# Substitutions in a nanobody against a nucleotidyltransferase domain-containing protein

The target is a nucleotidyltransferase domain-containing protein from Eubacteriales.

Target sequence: MMFGINKKILDEIVYILSTDENIVNAYIFGSRARGDFKDYSDIDIALFVEDGNRSSTIAVDINEINCIYKFDIVMIKESTTKELLDNIRRDGVKIYQRS

Starting nanobody, numbered sequentially along the chain: QVQLAETGGGLVQPGGARTLSCAASESGIKIAVMGWYRQAPGKPRELVAEIGSLGTTTYGDSLKGRFTISRDNAANTVNLQMNNLAPEDTALYYCNAIIIKNYETPEYWGQGTQVTVSS

Backbone model:
């Protein structure tokens, strides 16, 4: 069970990401990526996109997955805080890359 | 490959002022954060100041408001204005940048510029 996430749910996340051509890469970061998570820990997902000004339903779609997990989904932009960028660089594990 | 070029280091008298400048070698890149760190002999590297693309600044705790960071996003340049310099400010000053490039967030460091405060 990678990241403490049920494989079926992880596969659903990856499938949803693949439906949006604007999404180039996605990373799980934070405690789920480090392996020091608790049962109640959020699943932190960082999205790298081709066009940062394009609206997306990805966060809504992922949060509508029928599961017990809470997702925190952020789109990486030039305005992203240093703290968040540091967390991704330190801990991030790629879960999706657009083919 | 992005390179960071520091200028403005050198010898300065106590109470003096100095501006450090750093420019990224590549135009058209998205730089999320630019900043300055310093390292004195025998001490760990410490944050001096950093500034985000929207102008949000963070300063190291020991600076007492003597330093001001500013950023020109069009020129990909960050400046550090240092006032009322003291011997304790003697250090190697490094430019740092976090860039969004190729759908990743690589971090780059300059080679450093020495600031020496003496009488």
């Amino acid at each position: 069970m990678m990241f403490g996430i049920n494989k079926k749910i992880l596969d659903e996340i990856v499938y949803i990401l693949s439906t949006d051509e604007n999404i180039v890469n996605a990373y799980i970061f934070g405690s789920r990526a480090r392996g020091d998570f608790k049962d109640y820990s959020d699943i932190d997902i960082a999205l790298f996109v081709e066009d940062g000004n394009r609206s997306s339903t990805i966060a809504v779609d992922i949060n509508e997955i029928n599961c017990i997990y809470k997702f925190d989904i952020v789109m990486i932009k030039e305005s992203t805080t240093k703290e968040l960028l540091d967390n991704i660089r330190r801990d991030g594990v790629k879960i999706y890359q657009r083919s | 490959q992005v390179q960071l070029a520091e200028t403005g280091g050198g010898l300065v008298q106590p109470g003096g002022a100095r501006t450090l400048s750093c420019a990224a070698s590549e135009s058209g890149i998205k730089i999320a954060v630019m900043g300055w760190y310093r390292q004195a002999p025998g001490k760990p590297r410490e944050l001096v100041a950093e500034i985000g693309s929207l102008g949000t600044t963070t300063y190291g705790d020991s600076l007492k408001g003597r330093f001001t960071i500013s950023r020109d996003n069009a020129a990909n340049t960050v400046n550090l204005q240092m006032n009322n310099l003291a011997p304790e400010d003697t250090a190697l000053y490094y430019c740092n940048a976090i860039i969004i490039k190729n759908y990743e967030t690589p971090e780059y460091w300059g080679q450093g510029t020495q600031v020496t405060v003496s009488s």

Every structure and binding effect described here is computed rather than measured.

1. If A32H+Y103N+E104V is introduced, binding is predicted to be compromised. In the starting binder, Y103 of CDR3 lies against target V24, F48, V49 and E50, and its backbone hydrogen bonds to target N25. Binder A32 and E104 only graze the surface. The variant cannot be placed reliably on the target. Losing the tyrosine is the likeliest cause, though the substitutions are not separated. The starting design remains the parent sequence, the best so far and the base for the next trial.

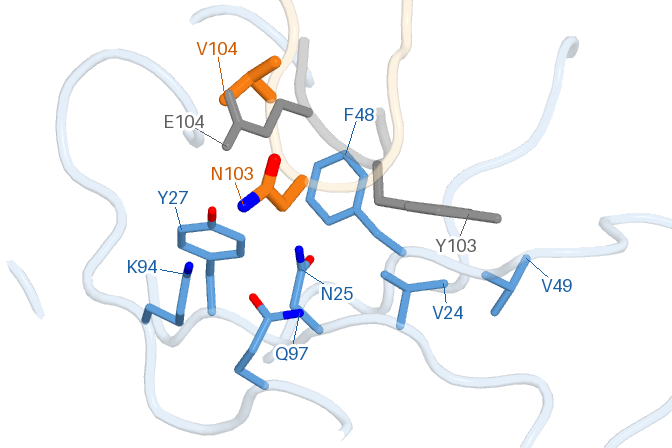
Y103N and E104V near target V24, N25, Y27 and F48, with old side chains gray, new ones orange and target residues blue. The close-ups each come from a single predicted structure, whose polar contacts are dashed; the discussion ignores those that don't recur across predictions.

2. The sequence containing T105S is predicted to bind the target more tightly. Threonine at this CDR3 position rests on target F48, L85 and R89. Serine keeps the F48 contact and hydrogen bonds to R89 through its backbone, while binder Y103 leaves F48 and gains a hydrogen bond to target E50. Removing the branching methyl group may let the loop settle more comfortably. T105S is carried forward.

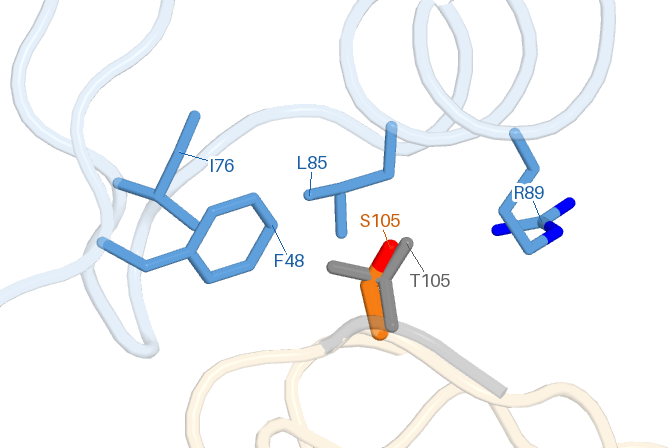
T105S beside target F48, I76, L85 and R89.

3. Should E107N be adopted, the target is expected to be held far more weakly. Binder E107, in CDR3, lies against target R89 and close to the like charge of target D86. Asparagine would remove that repulsion, yet no dependable binding mode emerges. Glutamate's reach and negative charge beside the arginine seem to outweigh its cost, and E107 stays.

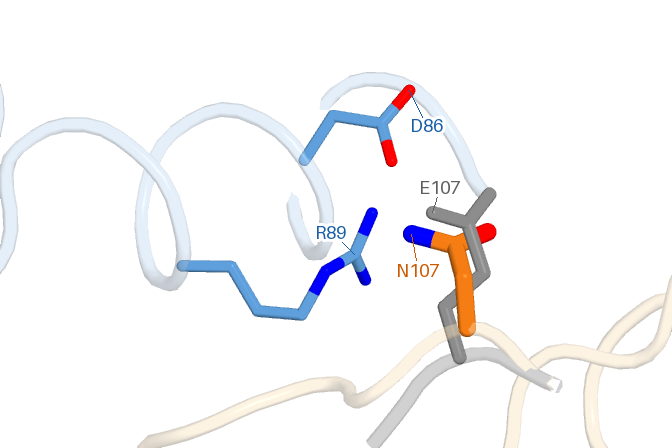
E107N overlaid on the parent's pose, near target D86 and R89.

4. The I31K+I98L+Y103M variant, set against the parent sequence, is predicted to be a much weaker binder. In the parent, the backbone of I31 in CDR1 hydrogen bonds to target E78, I98 in CDR3 sits against target K82, L85 and R89, and Y103 covers target V24, V49 and E50. The variant has no trustworthy pose. With all these sites changed together, the blame cannot be assigned, and none of the substitutions is kept.

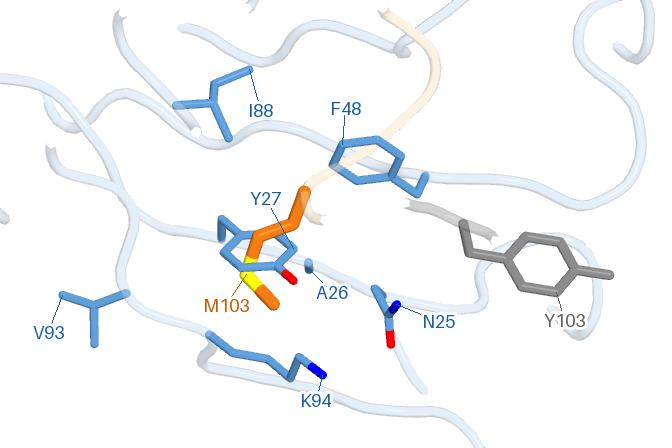
Y103M overlaid on the parent's pose, near target N25, Y27, F48 and I88.

5. If Y103F is made, binding is expected to suffer. Phenylalanine keeps the ring and removes only the hydroxyl, yet the complex is no longer modelled with confidence. The parent's tyrosine hydrogen bonds to target E50, so its polar tip plausibly helps position CDR3. Tyrosine is retained.

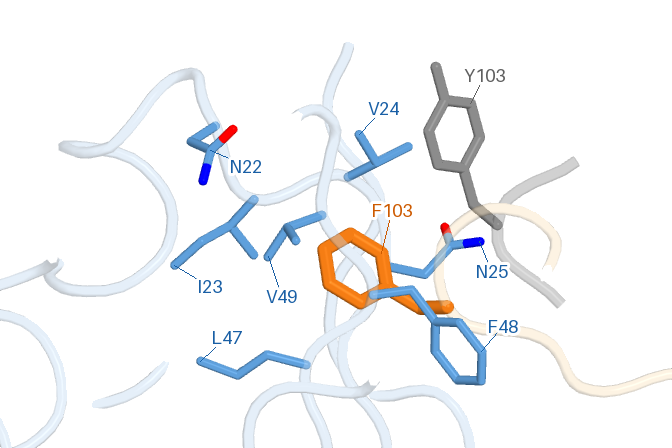
Y103F overlaid on the parent's pose, near target V24, N25, F48 and V49.

6. The sequence containing S105A binds more tightly in the prediction. Alanine makes the same contacts as serine, touching target F48 and forming a backbone hydrogen bond to target R89, so the contacts alone do not explain the gain. One possibility is that a methyl group suits the phenyl ring better than a hydroxyl, which is costly to take out of water. S105A joins the parent sequence.

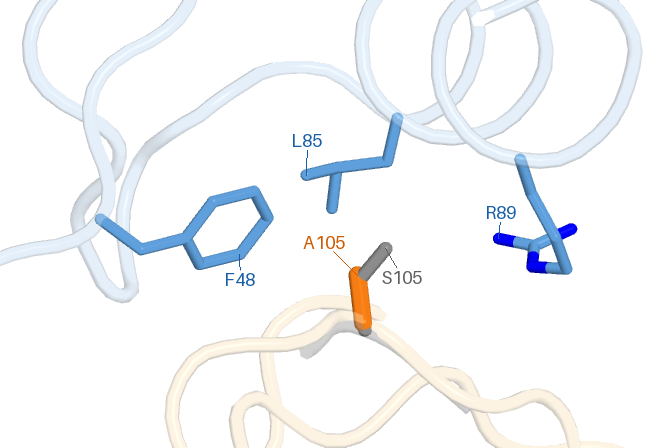
S105A beside target F48, L85 and R89.

7. Should I31L+Y103I be adopted, the predicted hold on the target becomes far weaker. Binder I31 reaches target E78 through its backbone, which leucine could in principle also do. Isoleucine at 103, however, has neither the flat ring that covers target V24, F48 and V49 nor a hydroxyl for target E50. That makes it the stronger suspect, but there is no reliable model of the variant to check. The parent sequence stands.

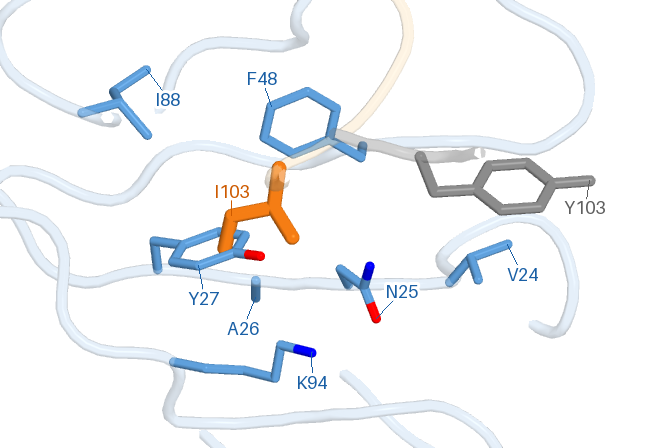
Y103I overlaid on the parent's pose, near target V24, N25, Y27 and F48.

8. The I31Y+A32I+L54F variant, compared with the parent sequence, is computed to be a much weaker binder. All of these positions face the same stretch of target: binder I31 bonds to E78, A32 brushes E78, T80 and L85, and L54 in CDR2 leans on S79. Each replacement is larger, so crowding is a reasonable guess, although the variant finds no convincing placement. The set is dropped.

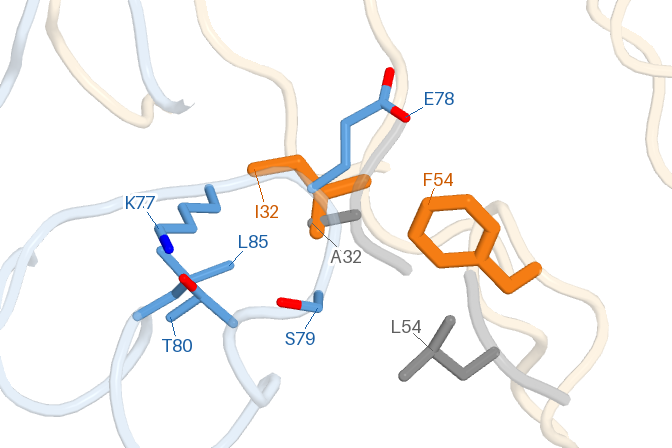
A32I and L54F near target E78, S79, T80 and L85.

9. If E50D is made in the binder, binding is predicted to improve. Glutamate at this CDR2 position lies against target K82, whereas the shorter aspartate keeps the charge but hardly reaches the lysine. Reduced contact does not readily explain a gain, though a shorter acid may be easier to accommodate. E50D is carried forward.

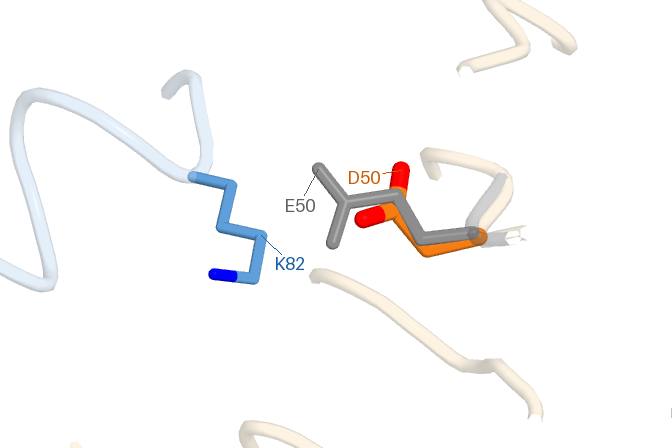
Binder E50D beside target K82.

10. The sequence containing I98L is predicted to bind far more loosely. Binder I98 fits against K82, L85 and R89 along one face of a target helix, and with leucine no credible complex is found. The two side chains are equal in size and similarly hydrophobic, which suggests that the position of the branch matters in this parent. Isoleucine stays.

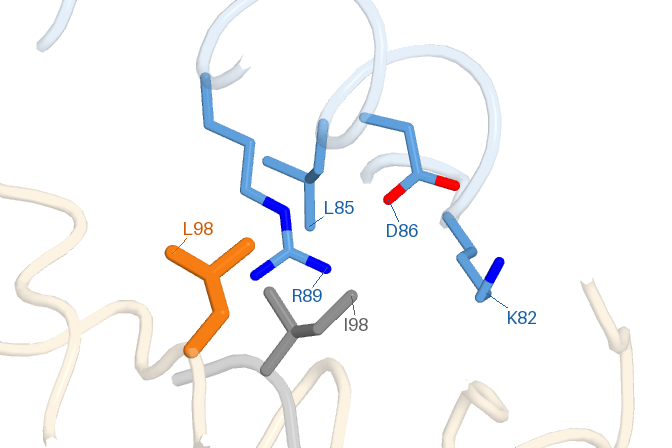
I98L facing target K82, L85, D86 and R89.

11. Should L54D+I98L+A105M be adopted, the target is expected to be held more tightly. Binder M105 gives up the backbone bond to target R89 but spreads across F48, L85, I88 and R89, while L98 keeps only R89. Binder D50 gains salt bridges to target K82 and R89, at the price of approaching D86. Meanwhile binder D54 loses the contact with target S79, and binder K30 and S53 release target E78.

Leucine at 98 is very damaging alone in trial 10, so its effect seems to depend on its neighbours. Methionine may compensate by covering the target L85 surface that leucine vacates, but no substitution is isolated here. All three enter the parent sequence.

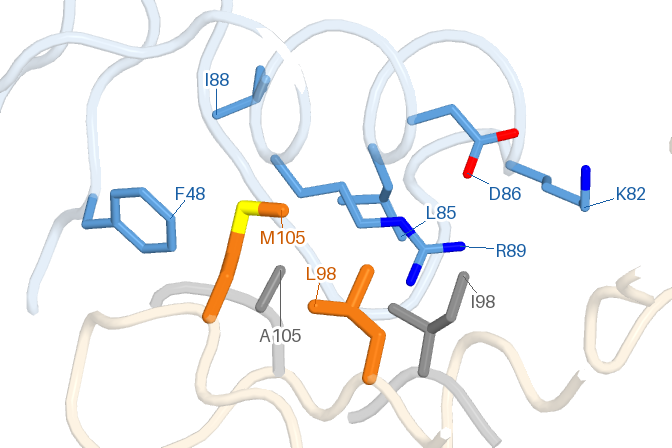
A105M and I98L against target F48, K82, L85, I88 and R89.

12. The L98I+M105I variant, set against the parent sequence, is a far weaker binder by prediction. Both isoleucines touch the same target residues as their predecessors, and the differences appear elsewhere. Binder D50 and N96 lose their salt bridge and hydrogen bond to target R89, and binder T56 comes away from target K82. New packing of binder K30 on target E78 and binder E107 on R89 does not make up for it. Side chains branched next to the backbone may shift the interface enough to disturb the polar network. L98 and M105 stay.

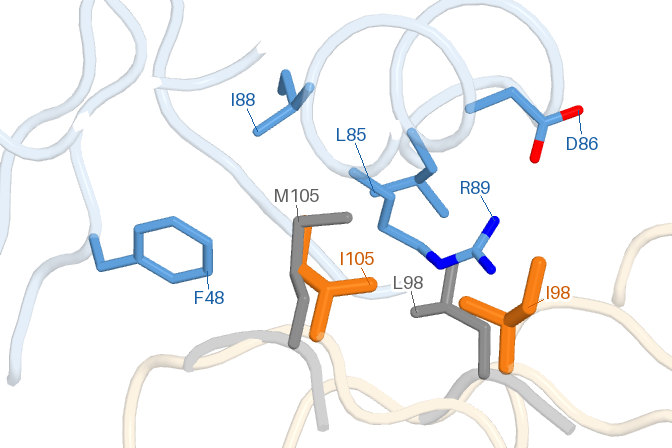
M105I and L98I against target F48, L85, I88 and R89.

13. If I51L+E104D is introduced, predicted binding stays about the same. Binder position 51, in CDR2, only skims target K82 with either residue. In CDR3, D104 preserves the salt bridge to target K94 and the hydrogen bond to Y27, adding packing on Y27 but losing the bond to N25. Binder L98 gains contact with target L85, and binder I100 with target K77 and E78, while Y103 slips off target V24, V49 and E50. The gains and losses appear to cancel, and the parent sequence is unchanged.

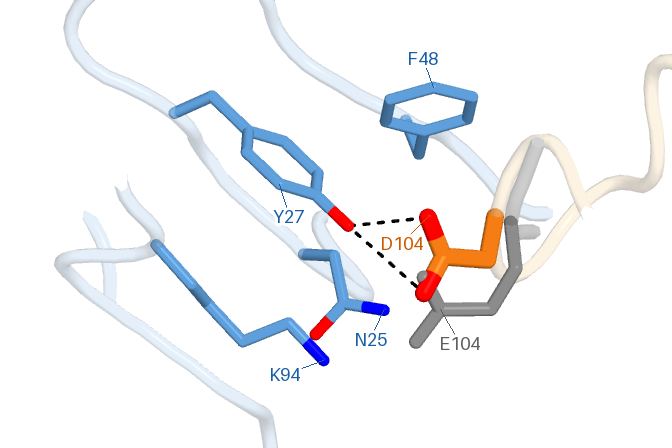
E104D near target N25, Y27, F48 and K94.

14. The sequence containing V33Q+T58D+E104T is computed to bind much more loosely. In the parent, V33 of CDR1 presses on target K82, T58 of CDR2 hydrogen bonds to the same lysine, and E104 engages target N25, Y27 and K94. An extra acid near a lysine looks attractive, but the variant yields no well-defined complex. A disturbed fit around K82 could be responsible, as could the change at 104. None is retained.

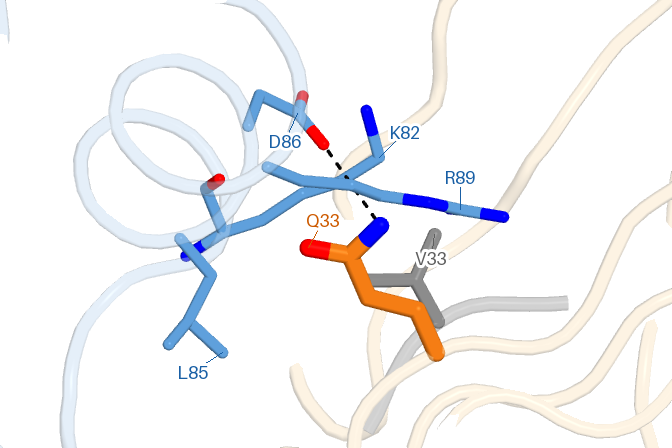
V33Q near target K82, L85, D86 and R89.

15. Should I100A+E104S be adopted, a tighter hold on the target is predicted. Binder A100 still touches target L85, while S104 gives up the links to target N25, Y27 and K94 and just grazes F48. The rest of CDR3 changes partners. Y103 loses its packing on target V24 and V49 and its backbone bond to N25. In exchange, binder K101 forms a salt bridge with target E78, N102 pairs backbone to backbone with target V49, and L98 reaches target L85. The smaller side chains may free the loop to lie along the target strand, though their separate contributions are unknown. Both are kept.

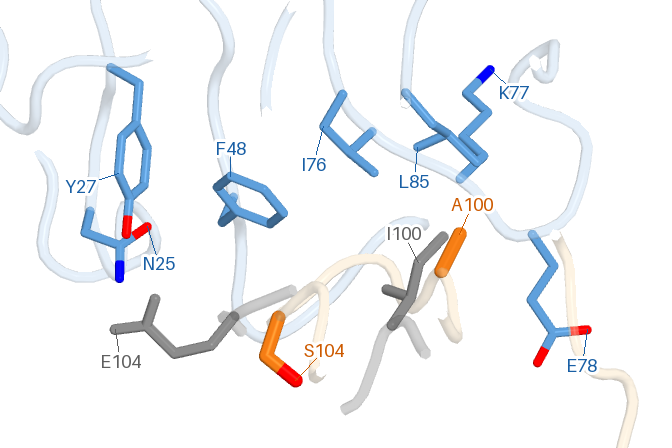
I100A and E104S near target N25, Y27, F48, E78 and L85.

16. The L98Y+A100Q+E107D variant, set against the parent sequence, is predicted to be a far weaker binder. In the parent, L98 rests on target L85 and R89, A100 also touches L85, and E107 forms a salt bridge with R89. Tyrosine and glutamine bring bulk and polarity to a hydrophobic patch, and aspartate may be too short to reach the arginine. Any of these could be responsible, and the modelled complex is too uncertain to tell them apart. None is carried forward.

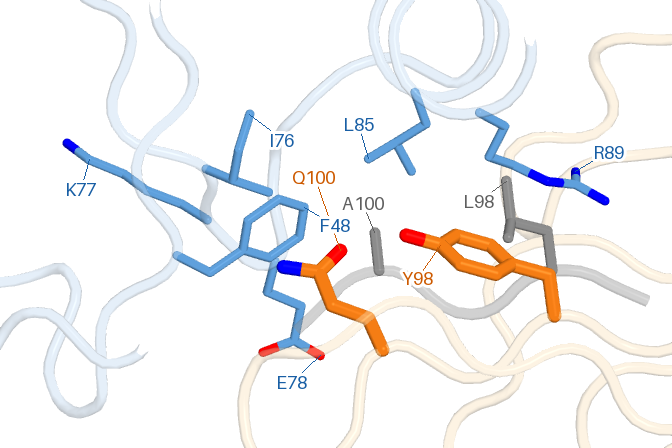
A100Q and L98Y near target F48, I76, E78, L85 and R89.

The best design overall is the one from trial 15. It carries E50D+L54D+I98L+I100A+E104S+T105M relative to the start and is predicted to bind far better, with a confidently modelled interface.

Final sequence: QVQLAETGGGLVQPGGARTLSCAASESGIKIAVMGWYRQAPGKPRELVADIGSDGTTTYGDSLKGRFTISRDNAANTVNLQMNNLAPEDTALYYCNALIAKNYSMPEYWGQGTQVTVSS

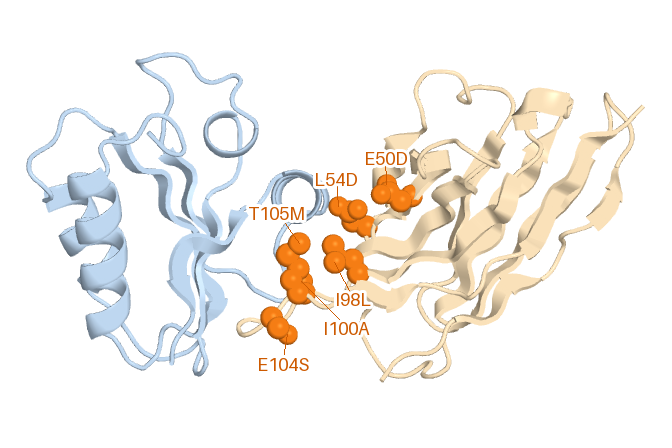
The whole final complex, with the target pale blue, the binder pale orange and the side chains that differ from the start as orange spheres.

The predictions favor a binder that covers the hydrophobic patch of target F48, L85 and I88 and supplies polar partners for the charges beside it. In CDR3, that means a flexible methionine at 105 together with leucine at 98, and small residues at 100 and 104. Target R89 is met by acids at binder 50 and 107 and a hydrogen bond from N96, while target K82 is surrounded by binder V33, D50, T56 and T58. Binder K101 offers a positive charge to target E78, and the backbones of binder N102 and Y103 pair with target V49.

The predictions also favor keeping tyrosine at 103 and glutamate at 107, since every variant that replaces either fares worse. They disfavor added bulk at 31, 32 and 54, larger polar residues at 98 and 100, and isoleucine at both 98 and 105, although each of those lessons comes from combined substitutions. Positions 98 and 105 are best chosen together, as leucine at 98 fares badly by itself yet belongs to an improved design alongside M105 and D54.